The starting design is a 118-residue nanobody directed at an N-acetyltransferase.

Target sequence: MATEFSDQTDASRYAMHVDGELVGVLDYRILGDSISLTRAFTVPHHRGKGYAAQLVEYAVGEIEKGGTLRIVPMCWYVADWFEAHPDRAALLQRRAG

Starting nanobody: QVQLQESGGGLVQAGGSLRLSCAASGYTVSSYISGWYRQAPGKEREFVAAINTKGSTNYADSVKGRFTISRDNAKNTVYLQMNSLKPEDTAVYYCAAANVRTTYGIYWGQGTQVTVSS

Predicted structure:
């Protein structure tokens, strides 16, 4: 099983592929000092396998490494993810770079 | 207006205990993720403990088994019980609050000094 994560900047989304097949996306919008995570979507055939959670974890990690943008959880799935990972709540605030 | 006020810091010998309090106003603590962070001189602020809106807790590895976060919704207050304190726990401790369903980010208190002498 080959898992691949990517930032598709032209489409403003993070994407996850498994064995070359798209399984999910996480849409974003950057405005000022914020990156809003606006929609988490898992391809229906691939649901129930934890892919959305893995993709959010990837995206959060990339945003943390990438600099000072604060995360705005604009959809319920991402907000629920932060509820389950309260140790990551500092990423909801702009960080000095 | 959201405000967080820490209290309970001080000087304590290694092996001792302290309880920090964070009194909140301008919001209901049960509607926010509450947390404690600490910052030692010359170091970055680091995560210590958090409690989410459903009461689930999370701890930094360095404090697991020694520190307990809790909240009292009637007093609108969050606590950090710190046991078996070590000199390495010396820092300014900050309480923090975030509502993941708003765009406000995270609110911080002003900090309370904890000093653990050997």
């Amino acid at each position: 099983m080959a898992t691949e994560f990517s930032d598709q900047t032209d489409a403003s989304r993070y994407a996850m592929h498994v064995d070359g097949e798209l399984v999910g996306v996480l849409d974003y919008r950057i405005l000022g000092d914020s990156i809003s995570l606006t929609r988490a979507f898992t391809v229906p055939h691939h649901r129930g396998k934890g892919y959305a959670a893995q993709l959010v974890e990837y995206a959060v990690g990339e945003i943390e490494k990438g600099g000072t943008l604060r995360i705005v959880p604009m959809c319920w799935y991402v907000a629920d993810w932060f509820e389950a990972h309260p140790d990551r709540a500092a990423l909801l605030q702009r960080r000095a770079g | 207006q959201v405000q967080l006020q820490e209290s309970g810091g001080g000087l304590v010998q290694a092996g001792g205990s302290l309880r920090l309090s964070c009194a909140a106003s301008g919001y209901t603590v049960s509607s926010y993720i509450s947390g404690w962070y600490r910052q030692a001189p010359g170091k970055e602020r680091e995560f210590v403990a958090a409690i989410n809106t459903k009461g689930s807790t999370n701890y930094a590895d360095s404090v697991k088994g020694r520190f307990t976060i809790s909240r009292d919704n009637a007093k609108n207050t969050v606590y950090l019980q710190m046991n078996s304190l070590k000199p390495e726990d010396t820092a300014v401790y900050y309480c923090a609050a975030a509502n993941v369903r708003t765009t406000y980010g995270i609110y911080w208190g002003q900090g309370t000094q904890v000093t653990v002498s050997s």

Residues are numbered sequentially along each chain, not by an antibody scheme. The nanobody's CDR1 and CDR2 gather around target Glu83 and Pro86, while CDR3 reaches from Arg70 to the helical residues Trp76, Ala79, Asp80 and Phe82. Framework residues Tyr37, Phe47 and Trp108 rest on target Ala90, Asp87 and Gln93, respectively. All structures and effects described here are computed predictions, not measurements. Each round modifies the best design so far, called the reference, and all substitutions are in the binder.

Round 1 tests Asn52Tyr/Thr103Asp. Asn52 lies against target Glu83 and Pro86 and hydrogen-bonds to the Glu83 backbone, while Thr103 makes a backbone hydrogen bond to target Arg70. The pair is predicted to make the binder far less sticky. No reliable pose emerges. A tyrosine ring may not fit the space Asn52 occupies, but the two effects cannot be separated.

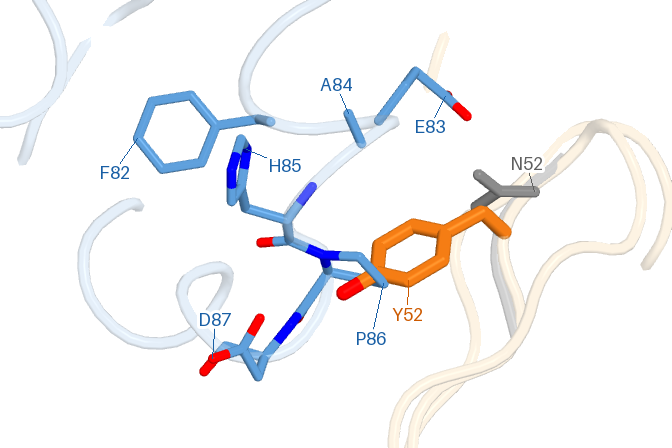
Asn52Tyr laid onto the reference pose near Glu83 and Pro86, with the old side chain gray, the new one orange and target residues blue. The close-ups each come from a single predicted structure, whose polar contacts are dashed; the text follows the consensus of the predictions, so the two can differ.

Round 2 tests Ile33Leu/Ala50Pro. Both original residues touch target Pro86, and Ile33 also meets Glu83. Modelled binding drops sharply, and the binder cannot be placed with confidence. Proline may distort the backbone, or leucine may fit poorly against the target.

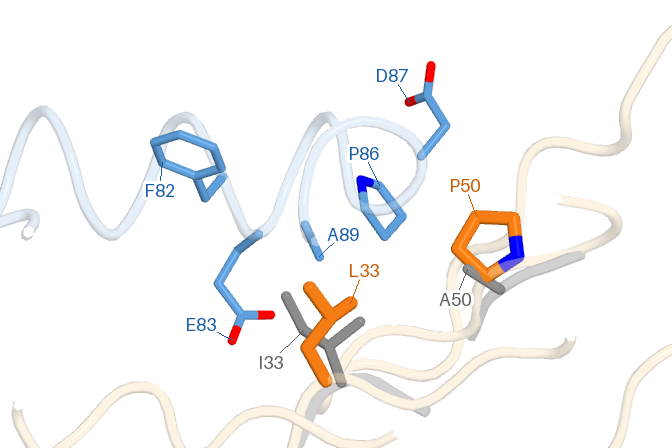
Ile33Leu/Ala50Pro laid onto the reference pose beside target Glu83 and Pro86.

Round 3 tests Thr53Arg in CDR2, where threonine hydrogen-bonds to target Glu83 through both backbone and side chain. The substitution is predicted to loosen binding. Arginine keeps the backbone bond and forms a salt bridge with Glu83, and binder Asn58 gains a hydrogen bond to Asp87, but Asn52 loses touch with Pro86. A long, flexible cation seems a poor exchange for the short hydroxyl bond.

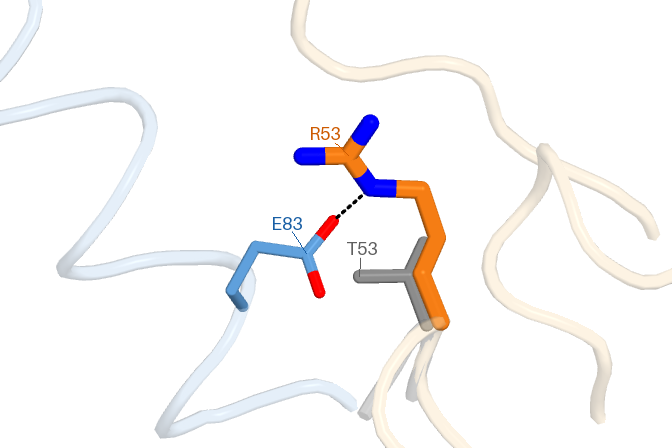
Thr53Arg beside target Glu83.

Round 4 tests Thr53Val, which swaps the hydroxyl facing target Glu83 for a methyl group. Predicted affinity falls steeply, with no dependable pose. Since the two side chains are nearly the same shape, the missing hydroxyl is the likely cause.

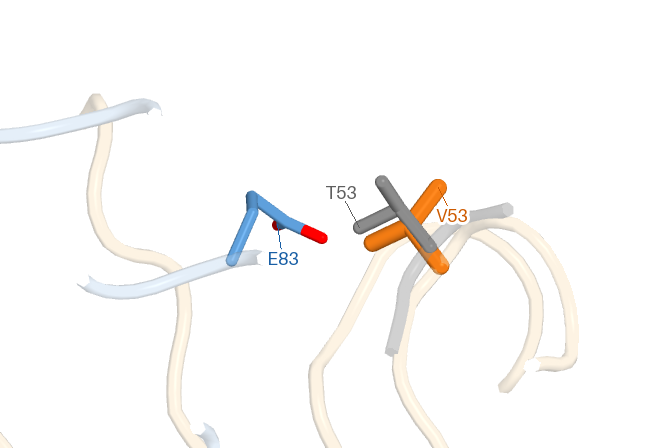
Thr53Val with target Glu83.

Round 5 tests Ile33His at the CDR1 contact with target Glu83 and Pro86. In the model, this binder greatly underperforms the reference. Its placement is uncertain, but a flat, polar ring plausibly fits this spot less well than branched isoleucine.

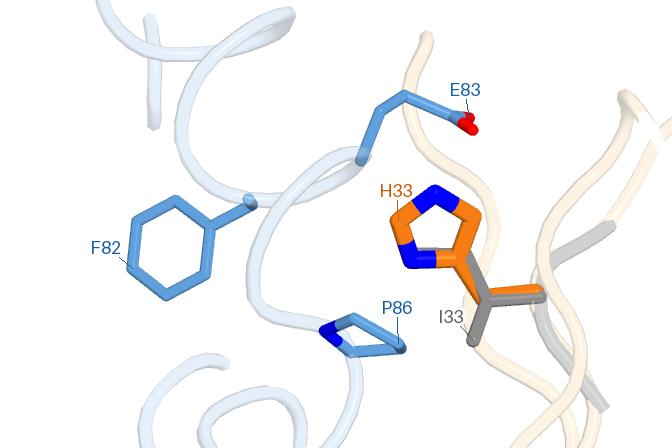
Ile33His laid onto the reference pose near target Phe82, Glu83 and Pro86.

Round 6 tests Ile106Val in CDR3, where isoleucine touches target Gln93. The computed binder becomes stickier. Valine contacts Leu92 as well as Gln93, and binder Ile33 picks up Ala89, suggesting that the shorter side chain lets this design settle closer. The variant becomes the reference.

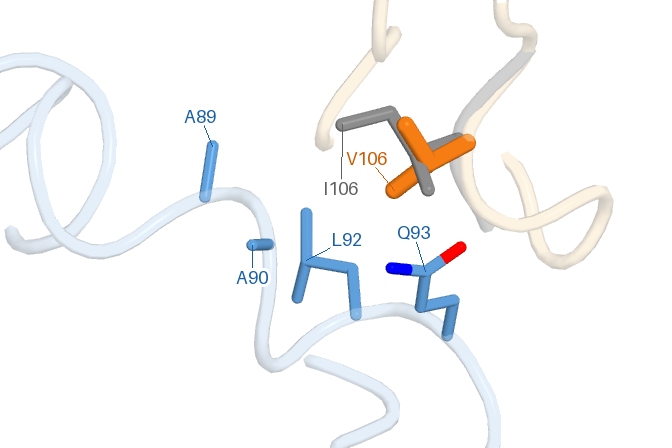
Ile106Val among target Ala89, Ala90, Leu92 and Gln93.

Round 7 tests Arg101Gly in CDR3. Arg101 rests on target Trp76 and Ala79 and forms a salt bridge with Asp80. Per the model, binding moves far downward. Glycine makes no lasting contact, and the Thr103 backbone bond to target Arg70 disappears, although binder Val100 gains Leu92 and Tyr104 gains Val72. These shifts suggest that glycine's flexibility unsettles the loop.

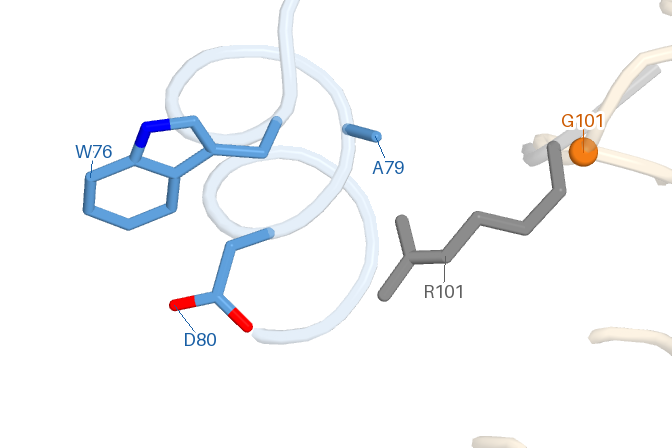
Arg101Gly opposite target Trp76, Ala79 and Asp80.

Round 8 tests Thr53Asp, again at the hydrogen bonds to target Glu83. Introduced into the reference, it is expected to weaken binding greatly. The binder adopts a different pose, in which Asp53 forms a salt bridge with target Arg70. Repulsion from Glu83 probably disfavors the original arrangement.

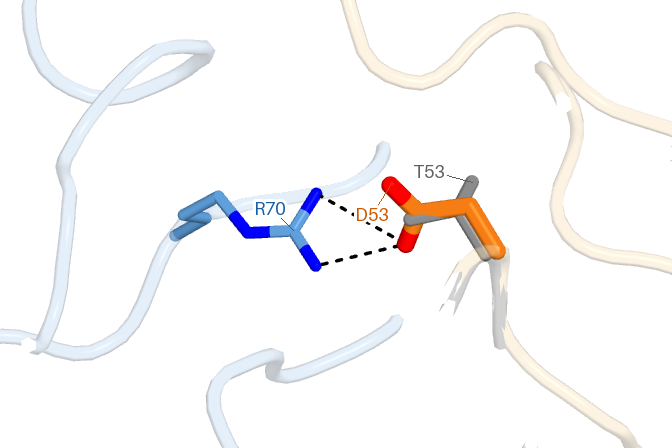
Thr53Asp near target Arg70, with the old binder laid onto the new pose.

Round 9 tests Thr53Val, now alongside Val106, removing the hydroxyl that bonds to target Glu83. Predicted affinity goes down. This time a pose is obtained, with valine still touching Glu83 and keeping the backbone bond. Only the side-chain hydrogen bond is lost, which supports a role for the hydroxyl.

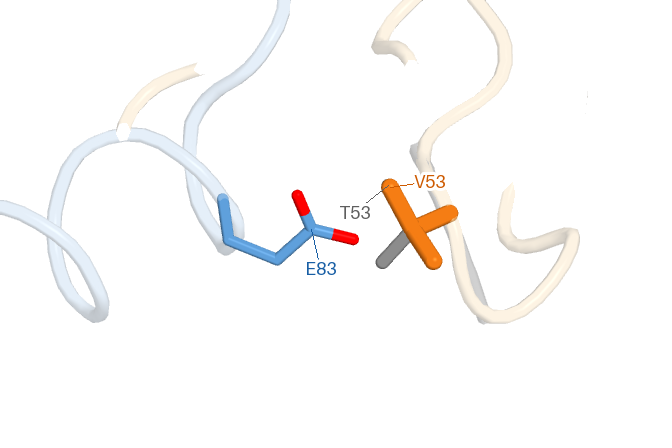
Thr53Val next to target Glu83.

Round 10 tests Gly105Arg in CDR3, where glycine only grazes target Arg70 and Leu92. The variant is predicted to outperform the reference by a wide margin. Arg105 lies against Arg70 despite their like charges. The backbone bond to Arg70 passes from binder Thr103 to Tyr104, and Val100 gains contact with target Phe82 and Leu92. Charge does not explain the gain, which may come from added packing and a better-seated loop. This design is the new reference.

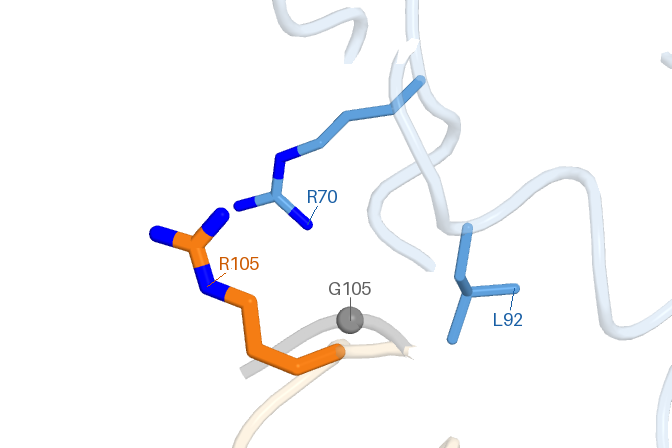
Gly105Arg near target Arg70 and Leu92.

Round 11 tests Val106Leu, where valine now touches target Ala90, Leu92 and Gln93. The modelled binder becomes less sticky. Leucine keeps Ala90 and Gln93 but misses Leu92, and binder Ile33 loses Ala89. A side chain that branches next to the backbone may suit this site better.

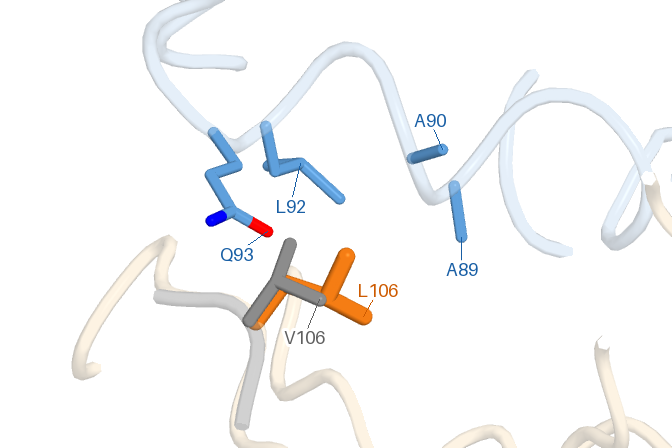
Val106Leu facing target Ala89, Ala90, Leu92 and Gln93.

Round 12 tests Asn58Lys/Val106Ile. Asn58 in CDR2 touches target Pro86 and hydrogen-bonds to Asp87, while Val106 meets Ala90, Leu92 and Gln93. Computed binding moves upward. Lys58 gives up Pro86 but forms a salt bridge with Asp87, and the restored Ile106 adds Ala89 to valine's contacts. Binder Val100 gains Pro73, while Ile33 loses Ala89. Either the charge pair or the broader packing could be responsible, and both substitutions pass into the reference.

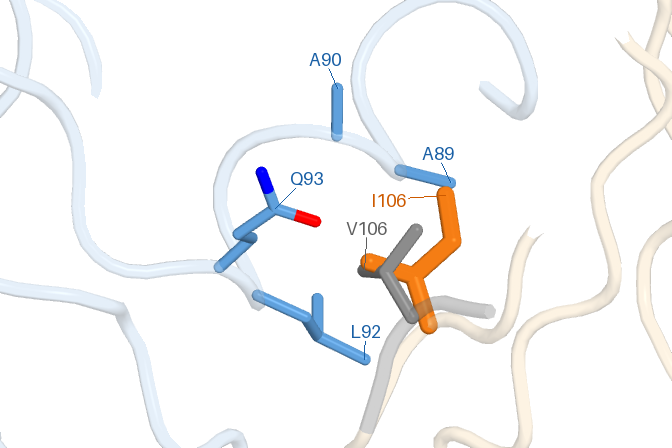
Val106Ile against target Ala89, Ala90, Leu92 and Gln93.

Round 13 tests Asn52His at the residue that bonds to the target Glu83 backbone and touches Pro86. The substitution is predicted to loosen binding severely, and no trustworthy pose results. The site probably needs asparagine's small size and hydrogen-bond geometry, consistent with round 1.

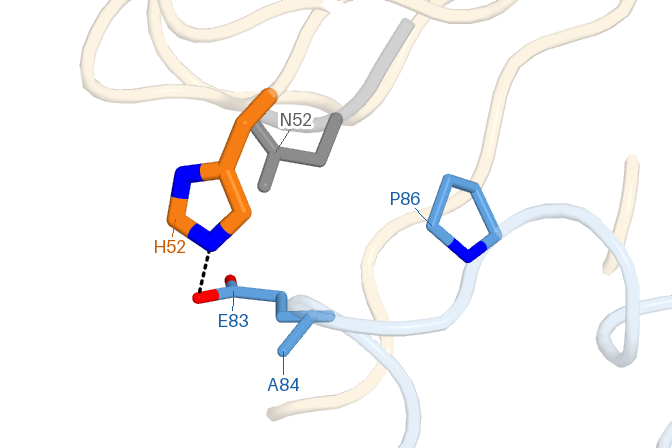
Asn52His near target Glu83, Ala84 and Pro86.

Round 14 tests Arg101Thr, where arginine touches target Ala79 and pairs with Asp80. Predicted affinity stays about the same. Threonine makes no persistent contact, and binder Val100 loses Phe82, so the salt bridge appears dispensable. The reference keeps Arg101.

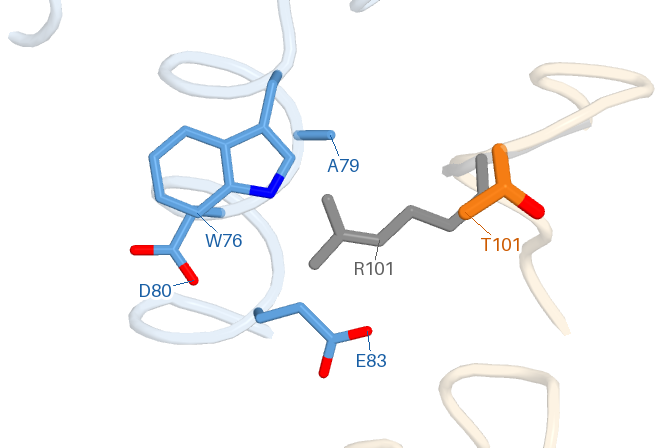
Arg101Thr opposite target Trp76, Ala79, Asp80 and Glu83.

Round 15 tests Val100Glu/Tyr104Trp. Val100 sits against target Pro73, Ala79 and Phe82, while Tyr104 covers Val72, Pro73 and Met74 and makes the backbone bond to Arg70. In the model, this binder falls far short of the reference and has no well-defined pose. A charge on a nonpolar patch is a plausible cause, although the larger tryptophan may also interfere.

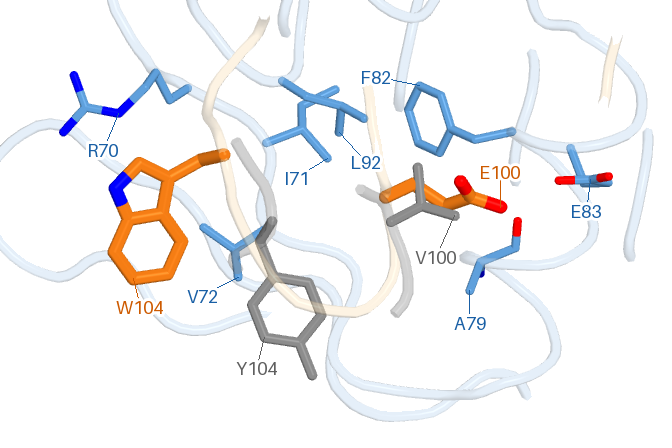
Val100Glu/Tyr104Trp near target Arg70, Val72, Ala79 and Phe82.

Round 16 tests Arg101Gly in the current reference, removing the side chain that meets target Ala79 and Asp80. The binder is predicted to become much less sticky. Glycine has no stable contact, but neither did threonine, so lost contacts do not explain the drop. Excess backbone freedom is the likelier reason.

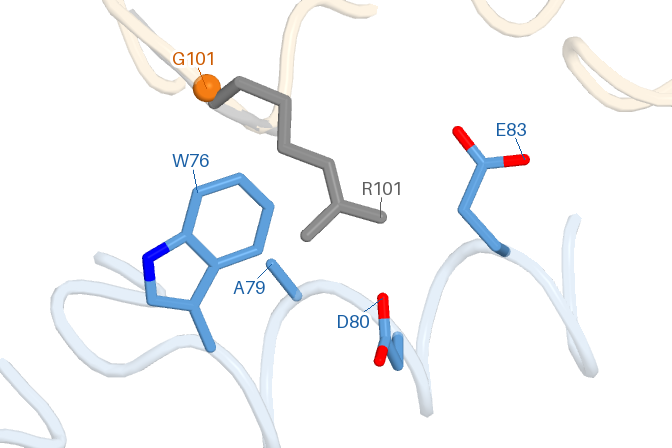
Arg101Gly facing target Trp76, Ala79, Asp80 and Glu83.

Round 17 tests Lys54Arg/Val100Pro. Lys54 in CDR2 only brushes target Glu83, while Val100 contacts Pro73, Ala79 and Phe82. Modelled binding declines steeply. Arg54 remains peripheral, and Pro100 misses Pro73. Binder Lys58 loses its salt bridge, Ile106 loses Ala89, and the charge of Arg105 moves away from Arg70. Proline may reshape CDR3 and shift the binder, though neither substitution is tested alone.

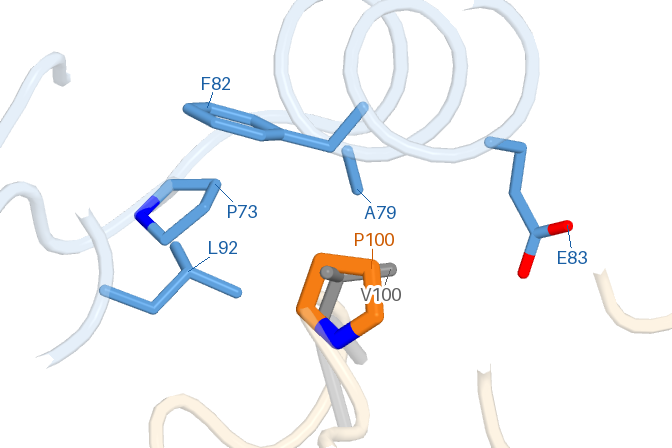
Val100Pro near target Pro73, Ala79 and Phe82.

The best design overall is that of round 12, which differs from the start by Asn58Lys/Gly105Arg. It has a confidently modelled interface and is predicted to bind far better than the starting nanobody.

Final nanobody: QVQLQESGGGLVQAGGSLRLSCAASGYTVSSYISGWYRQAPGKEREFVAAINTKGSTKYADSVKGRFTISRDNAKNTVYLQMNSLKPEDTAVYYCAAANVRTTYRIYWGQGTQVTVSS

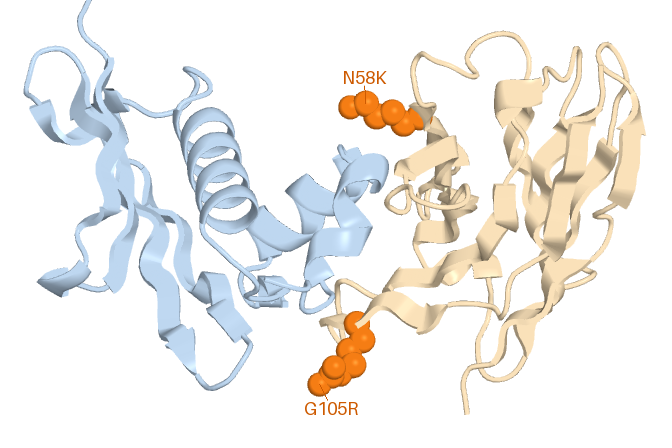
The final complex, with the target pale blue, the binder pale orange and side chains that differ from the start shown as orange spheres.

Around target Glu83 and Pro86, the predictions favor a close fit from binder Ile33, Ala50, Asn52 and Thr53. They disfavor rings at positions 33 and 52, and Thr53 with its hydroxyl is preferred to a nonpolar or charged replacement. Lys58 complements target Asp87, although its benefit is not isolated. The framework contacts from Tyr37, Phe47 and Trp108 are present in the final design but untested.

In CDR3, the predictions favor nonpolar Val100 against target Pro73, Ala79 and Phe82, Tyr104 along Val72 to Met74, and arginine over glycine at 105, beside Arg70. Position 106 suits valine or isoleucine better than leucine near target Leu92 and Gln93. Position 101 accepts arginine or threonine, but glycine is best avoided. Variants carrying proline at 50 or 100, or glutamate at 100, also fare poorly, though each includes a second substitution.